Interviewer: A histidine on a helix sits at the heart of this site, on a YCII-related domain-containing protein from Lonsdalea britannica. The binder is a nanobody, numbered sequentially rather than by an antibody scheme.

The target sequence is: MGIYIVRMDHPDGTGWNTHVAEHVRYLQGLIKAGRLIASGLLKETPLRAGFLIFSAATLDEVKAMIHGDPFTRENLIVRLDIQLWDPLFGQLADLSSQNIPAELQ

The starting nanobody is: EVQLQESGGGLVQAGGSLRLSCAASGSTISGYTMGWYRQAPGKQREVVAVIASSGIAFYVDSVKGRFTISRDNAKNTVYLQMNSLKPEDTAVYYCNVMIDDKGLRIEWGKGTLVTVSS

Backbone model:
Amino acid sequence: MGIYIVRMDHPDGTGWNTHVAEHVRYLQGLIKAGRLIASGLLKETPLRAGFLIFSAATLDEVKAMIHGDPFTRENLIVRLDIQLWDPLFGQLADLSSQNIPAELQ
Amino acid sequence: EVQLQESGGGLVQAGGSLRLSCAASGSTISGYTMGWYRQAPGKQREVVAVIASSGIAFYVDSVKGRFTISRDNAKNTVYLQMNSLKPEDTAVYYCNVMIDDKGLRIEWGKGTLVTVSS
């Protein structure tokens, strides 16, 4: 299992407001299933944007969970960045590989 | 620009089977996540099954064990094998492709009607 960080940007207009409640319910289901560790709003961005932290074995699993998002269904994601992340230091370090590379020691 | 065309829908009795096909044209789909959604009367479209470019498949609970999504990249086609059909499976079924090269865009087929009679 790995940790994936995800940034989503949403277009201007009313689509976000129309569908955000359904999107949040979808995310709450992923949280309950242990697949989504955290989700929140990015602030002070040119477009409305969300930041999500997934627990998944592969990138394909993350893409499948995003494919099922109501925002994907409605074409309300105009930018998507997905990155495997190793949170080696800080309060989330228990989620990490706990294998600190020599360059960081 | 990719275009998607579904086929294989129809009327079937409960307990029966259907195989849906989704042929893509205009672009190769081999690198993209593909899916099937369905829309029952008076409801929003909902995800049914998703297949990654790797061939790994994901299903909603209501269809697990009954439906199988598959892809044939050489034919630029995605399939949905639907077994043990129930009246609750009655819907218009839509194929889609999630294009994520530089943003995220989902493109939809026109849909194919599946009616399951009791």

How do they meet?

Designer: That histidine, the target's H67, is surrounded by the binder's T33, Y37, V50, N96 and M98. CDR2 covers the target's D60, E61 and A64, CDR3 runs from its K63 across T72 toward L80, and the framework meets its R73. All structures here, and all verdicts on binding, are computed rather than measured. Each trial is compared with the working design, the best so far.

Interviewer: Do the binder replacements K102D and I106F, both in CDR3, tend to improve or spoil binding?

Designer: They are predicted to spoil it badly. Position 102 has no steady contact either way. I106 lies against the target's T72 and R73 and hydrogen-bonds to N75 through its backbone; phenylalanine touches H67 and T72 instead. The binder's N96 also loses its hydrogen bond to H67. The ring may crowd the histidine, though this trial cannot separate the replacements.

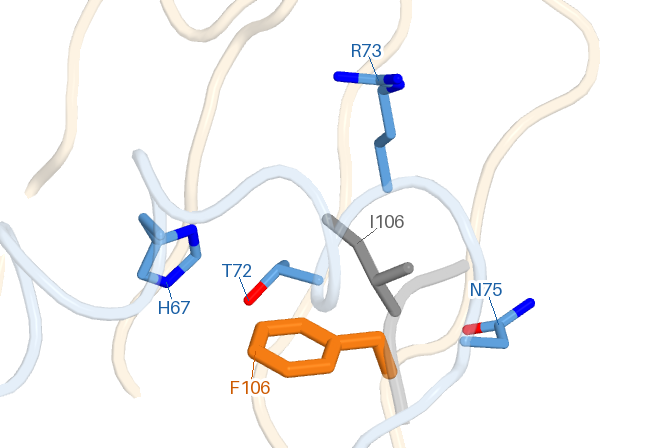
I106F near the target's H67, T72, R73 and N75, with the old side chain gray, the new one orange and target residues blue. Only one of the repeated predictions is pictured each time, with dashes for its possible hydrogen bonds; a bond that most other predictions lack is treated as absent in the text.

Interviewer: G35S in CDR1 with S53N in CDR2: keep or toss?

Designer: Toss; predicted binding worsens. The binder's G35 only grazes the target's H67, while serine presses against it and adds a hydrogen bond. Position 53 hardly reaches the target's D60 before or after. These contacts don't explain the decline, but an extra hydrogen bond is no guarantee of improvement.

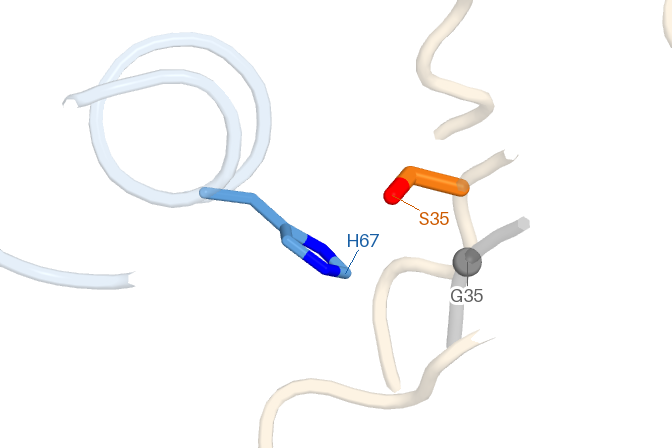
G35S beside the target's H67.

Interviewer: Do G35L and the CDR2 replacement V50T make the binder less effective?

Designer: Yes, far less, in the prediction. Leucine rests against the target's H67, while position 50 leaves H67 and keeps only A64. The binder's Y37 loses its hold on the histidine too, and new CDR2 hydrogen bonds to the target's D60 don't compensate. Leucine may displace its neighbours, although threonine could share the blame.

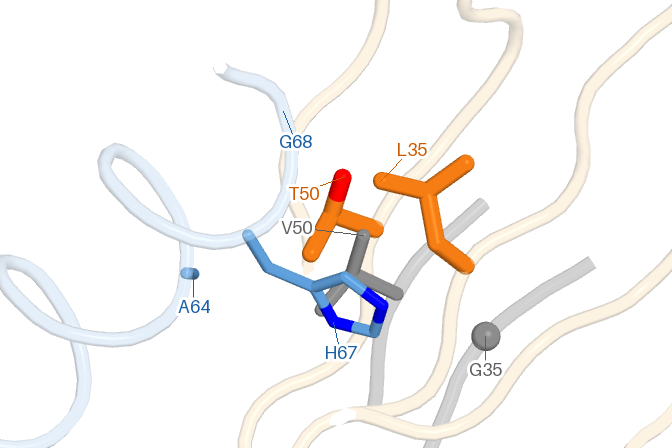
V50T and G35L with the target's A64, H67 and G68.

Interviewer: Does T33M, in CDR1, give the target a stronger partner?

Designer: Yes, a stronger one is predicted, and it becomes the working design. Threonine touches only the target's H67; methionine also reaches K63 and A64. Its long, flexible, nonpolar side chain probably covers helix surface that threonine leaves bare.

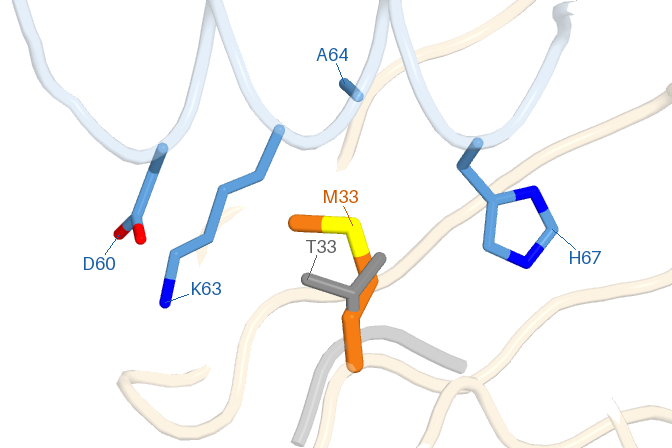
T33M with the target's D60, K63, A64 and H67.

Interviewer: Do S54N in CDR2 and D100E in CDR3 help or harm binding?

Designer: They seem to do neither in the model, so the working design stays. Asparagine gives up serine's hydrogen bond to the target's D60. Glutamate keeps the salt bridge to the target's K63 and also lies along that lysine, while the binder's K102 and G103 gain backbone hydrogen bonds to the target's L80 and V78. The effects may cancel, or both may be small.

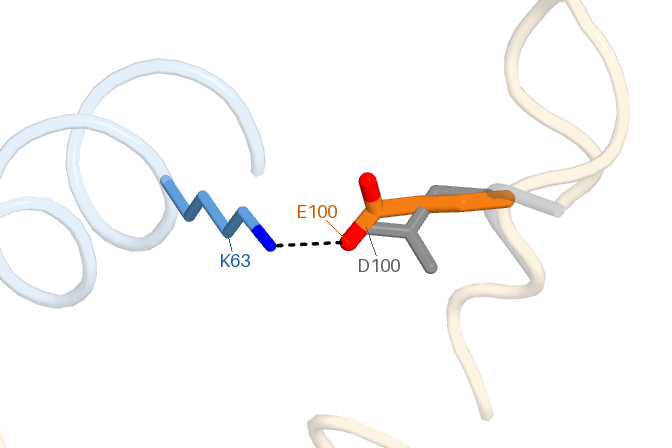
D100E beside the target's K63.

Interviewer: I106Y on its own: keep or toss?

Designer: Toss; computed binding falls sharply. Like phenylalanine, tyrosine trades the target's R73 and N75 for H67 while keeping T72. The binder's N96 again loses its bond to H67, and Y37 loses close contact with H67 and R73. With no accompanying replacement, this is firmer evidence that an aromatic ring is too bulky here.

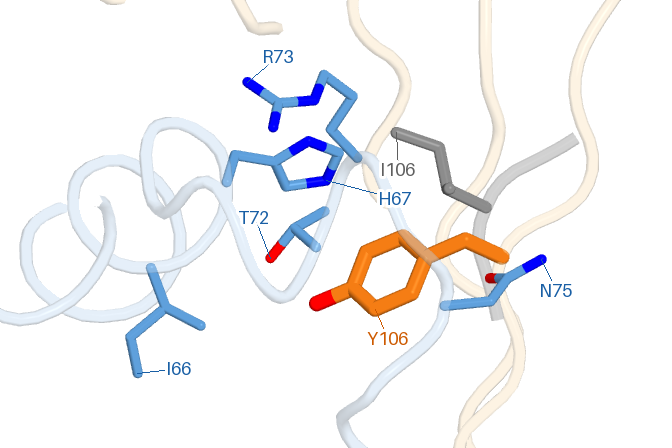
I106Y among the target's I66, H67, T72, R73 and N75.

Interviewer: Does M33N make the binder less effective?

Designer: Yes, much less, by the prediction. Asparagine keeps the target's H67 but loses K63 and A64, the very contacts methionine adds. The binder's Y37 also eases off H67. A short, polar side chain seems a poor cover for alanine and the hydrocarbon stem of lysine.

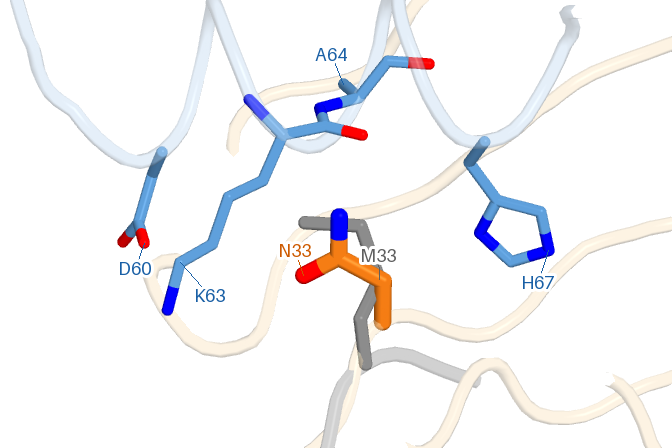
M33N with the target's D60, K63, A64 and H67.

Interviewer: Does G103L, in CDR3, give the target a stronger partner?

Designer: No, a far weaker one is expected. Glycine skims the target from I77 to L80, whereas leucine only brushes V78. The binder's L104 loses contact with the target's T72 and a backbone bond to I77, and I106 leaves R73. Glycine probably permits a bend or close approach that the loop needs.

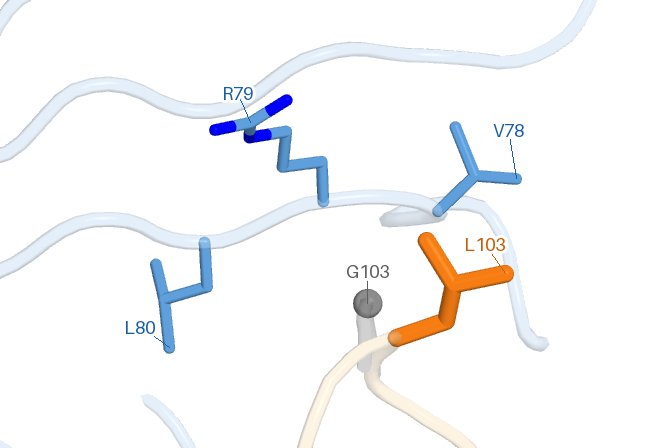
G103L near the target's V78, R79 and L80.

Interviewer: Does D100E, now paired with I106L, tend to improve or spoil binding?

Designer: The pair is predicted to improve it, and both join the working design. Glutamate again lies along the target's K63 with the salt bridge intact, and the backbone bonds to V78 and L80 reappear. Leucine touches the target's H67 and T72, as the rings do, but the binder's N96 keeps its bond. The binder's R105 gains the target's N75, while S54 lets go of D60. Leucine may fit without crowding, though neither replacement is tested alone.

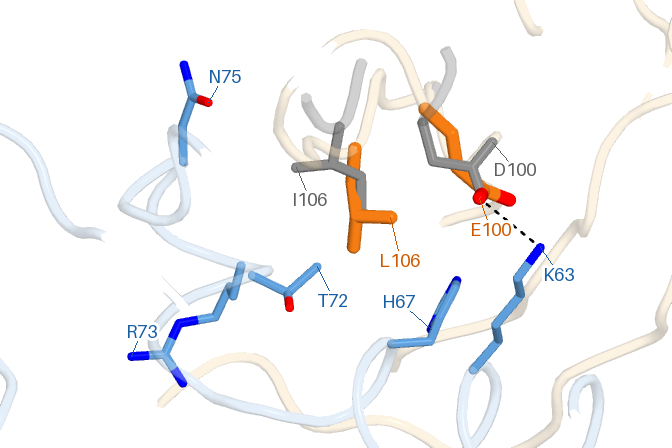
I106L and D100E with the target's K63, H67, T72, R73 and N75.

Interviewer: V50N with the CDR3 replacement R105Y: keep or toss?

Designer: Keep both; modelled binding improves. Asparagine preserves valine's contacts with the target's A64 and H67, and adds hydrogen bonds to H67 and the A64 backbone. Tyrosine rests against the target's N75, as arginine does. The binder's S54 regains the target's D60, and L106 withdraws from H67. The amide's bonds are a plausible cause, but tyrosine may contribute.

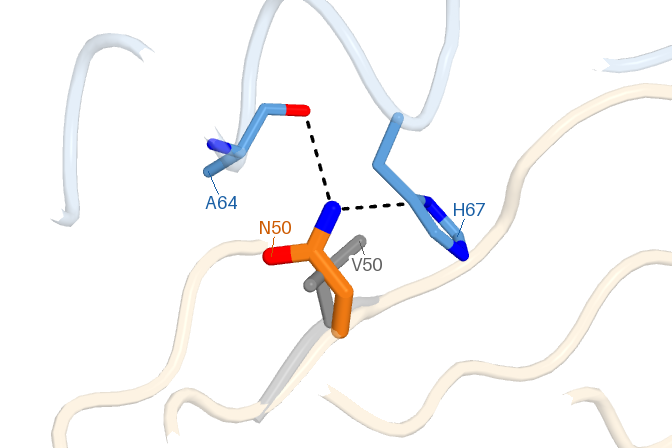
V50N beside the target's A64 and H67.

Interviewer: Does L106S make the binder less effective?

Designer: Yes, the computed loss is large. Leucine's nonpolar contact with the target's T72 gives way to hydrogen bonds with the T72 backbone and N75. The binder's N50 also loses its bond to the target's A64. Polar bonds apparently cannot make up for the missing hydrophobic bulk.

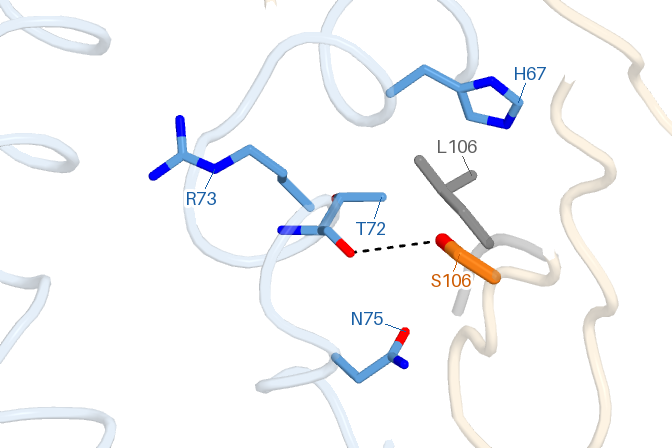
L106S with the target's H67, T72, R73 and N75.

Interviewer: Do F58Q in CDR2 and N96S in CDR3 give the target a stronger partner?

Designer: No, a much weaker one in the model. Phenylalanine spans the target's D60, E61 and A64; glutamine keeps only A64 and hydrogen-bonds to the target's R35. Serine still bonds to the target's H67. Losing the ring's broad coverage may be the cost, but the shorter side chain at 96 could matter too.

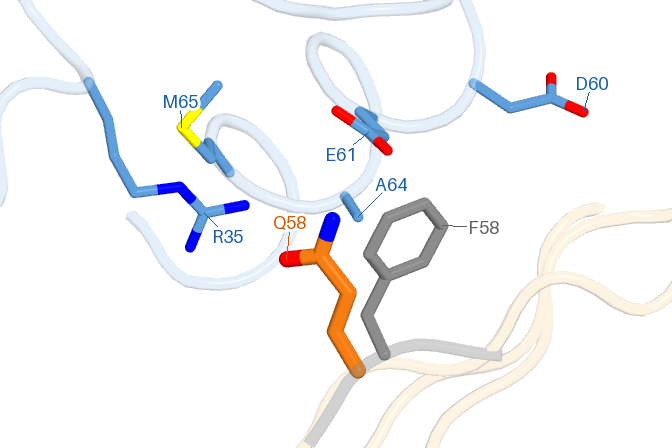
F58Q with the target's R35, D60, E61, A64 and M65.

Interviewer: Do M33V and N96H improve or spoil binding?

Designer: They are predicted to spoil it severely. No reliable binding arrangement emerges, so there are no new contacts to read. Both positions border the target's H67 in the working design. Valine may lack methionine's reach, and histidine may be too large to stand in for asparagine.

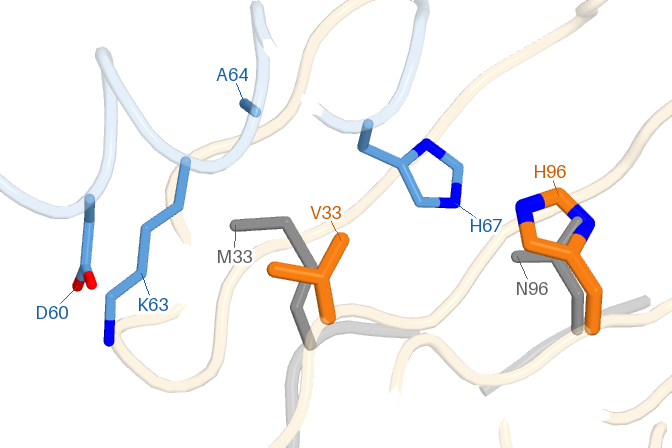
M33V and N96H with the target's D60, K63, A64 and H67.

Interviewer: G35D with E100Y: keep or toss?

Designer: Toss; predicted binding is far worse, and the binder's placement is again uncertain. Tyrosine cannot form glutamate's salt bridge to the target's K63, and aspartate puts a charge where glycine leaves room beside H67. Either could be responsible.

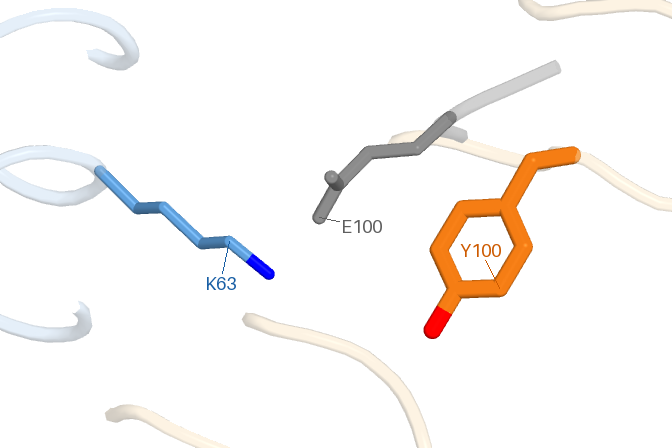
E100Y near the target's K63, with the variant laid onto the earlier design's pose.

Interviewer: Do N50S and F58M make the binder less effective?

Designer: No, it is predicted to be about equally effective, and the working design stands. Serine still touches the target's A64 and H67 and bonds to H67, losing only the A64 backbone bond. Methionine keeps the target's E61 and A64 and exchanges D60 for M65, while the binder's I56 picks up D60. A long nonpolar chain seems able to substitute for the ring, at least in this pairing.

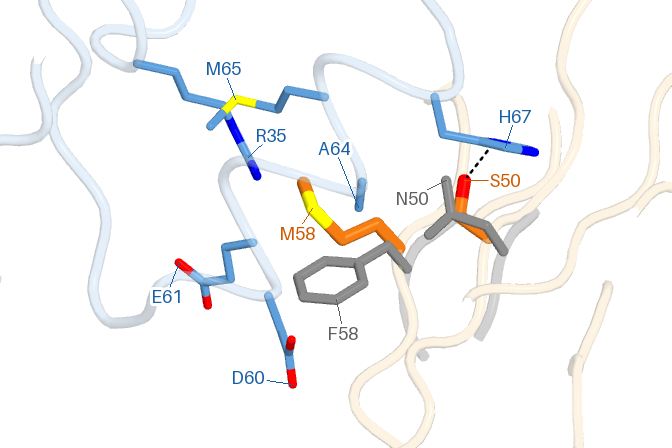
F58M and N50S with the target's R35, D60, E61, A64, M65 and H67.

Interviewer: Does S54Q give the target a stronger partner?

Designer: No, an equivalent one by computation, so serine stays. Glutamine loses the hydrogen bond to the target's D60 and scarcely reaches it. Together with the S54N trial, this suggests that the bond contributes little.

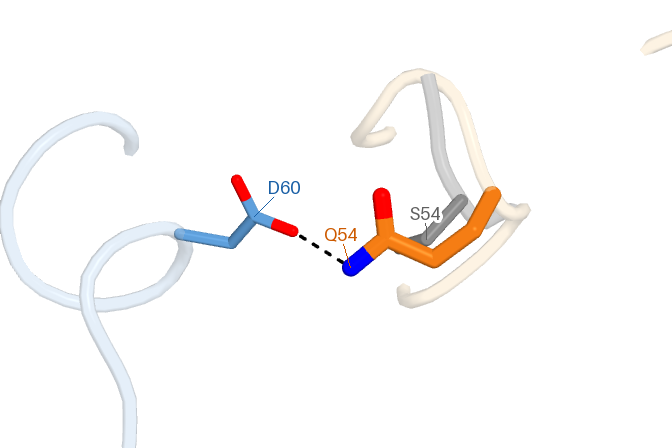
S54Q beside the target's D60.

Interviewer: Do F58I and L106F tend to improve or spoil binding?

Designer: They spoil predicted binding badly. Isoleucine keeps only the target's A64, losing D60 and E61. Phenylalanine at 106 touches the target's H67 and R73 as well as T72, but the binder's K102 loses its backbone bond to the target's L80, and Y105 leaves N75. Both reduced coverage and a crowded loop would fit the earlier trials.

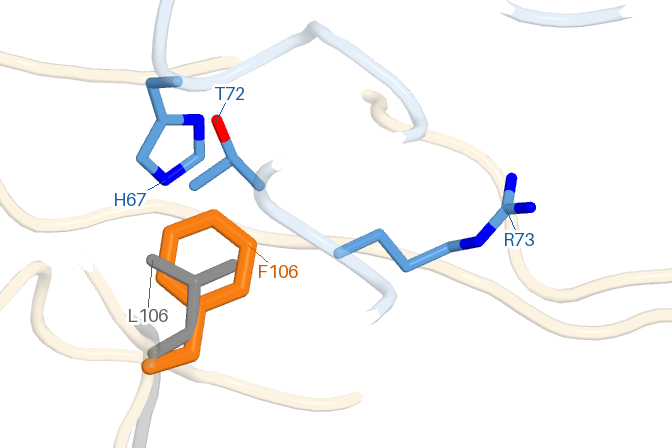
L106F with the target's H67, T72 and R73.

Interviewer: Which design comes out best overall?

Designer: The one carrying T33M, V50N, D100E, R105Y and I106L, which is predicted to bind far better than the start.

Its sequence is: EVQLQESGGGLVQAGGSLRLSCAASGSTISGYMMGWYRQAPGKQREVVANIASSGIAFYVDSVKGRFTISRDNAKNTVYLQMNSLKPEDTAVYYCNVMIEDKGLYLEWGKGTLVTVSS

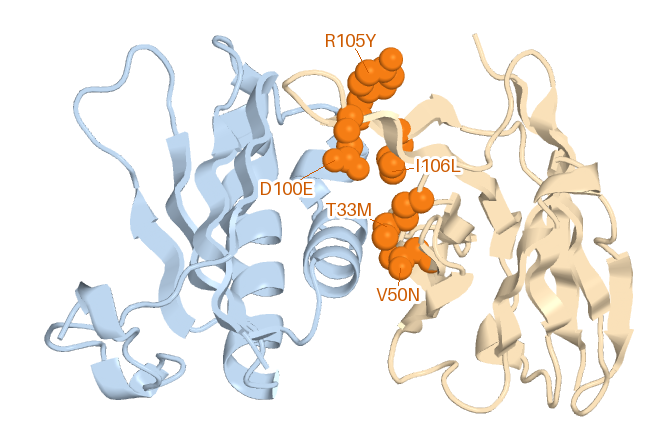
The whole final complex, with the target pale blue, the binder pale orange and the side chains that differ from the start as orange spheres.

Interviewer: What does this target want from a binder?

Designer: The predictions favor enclosing the target's H67 without crowding it. On the binder, that means a long nonpolar methionine at 33, small hydrogen-bonding side chains at 50 and 96, and Y37 alongside. Every variant with a side chain at 35 fares worse, though each carries another replacement.

Along the same helix, they favor an acid at binder position 100 facing the target's K63, and phenylalanine or possibly methionine at 58 over E61 and A64. Position 54 tolerates change. In CDR3, they favor glycine at 103, with the neighbouring backbone bonded along the target's I77 to L80, and aliphatic side chains at 104 and 106 against its T72. The framework contacts with the target's R73 persist in the best design but are not tested directly.

The predictions argue against aromatic rings or serine at 106, leucine at 103 and a short polar residue at 33. Above all, avoid trading a well-fitted nonpolar contact for a hydrogen bond.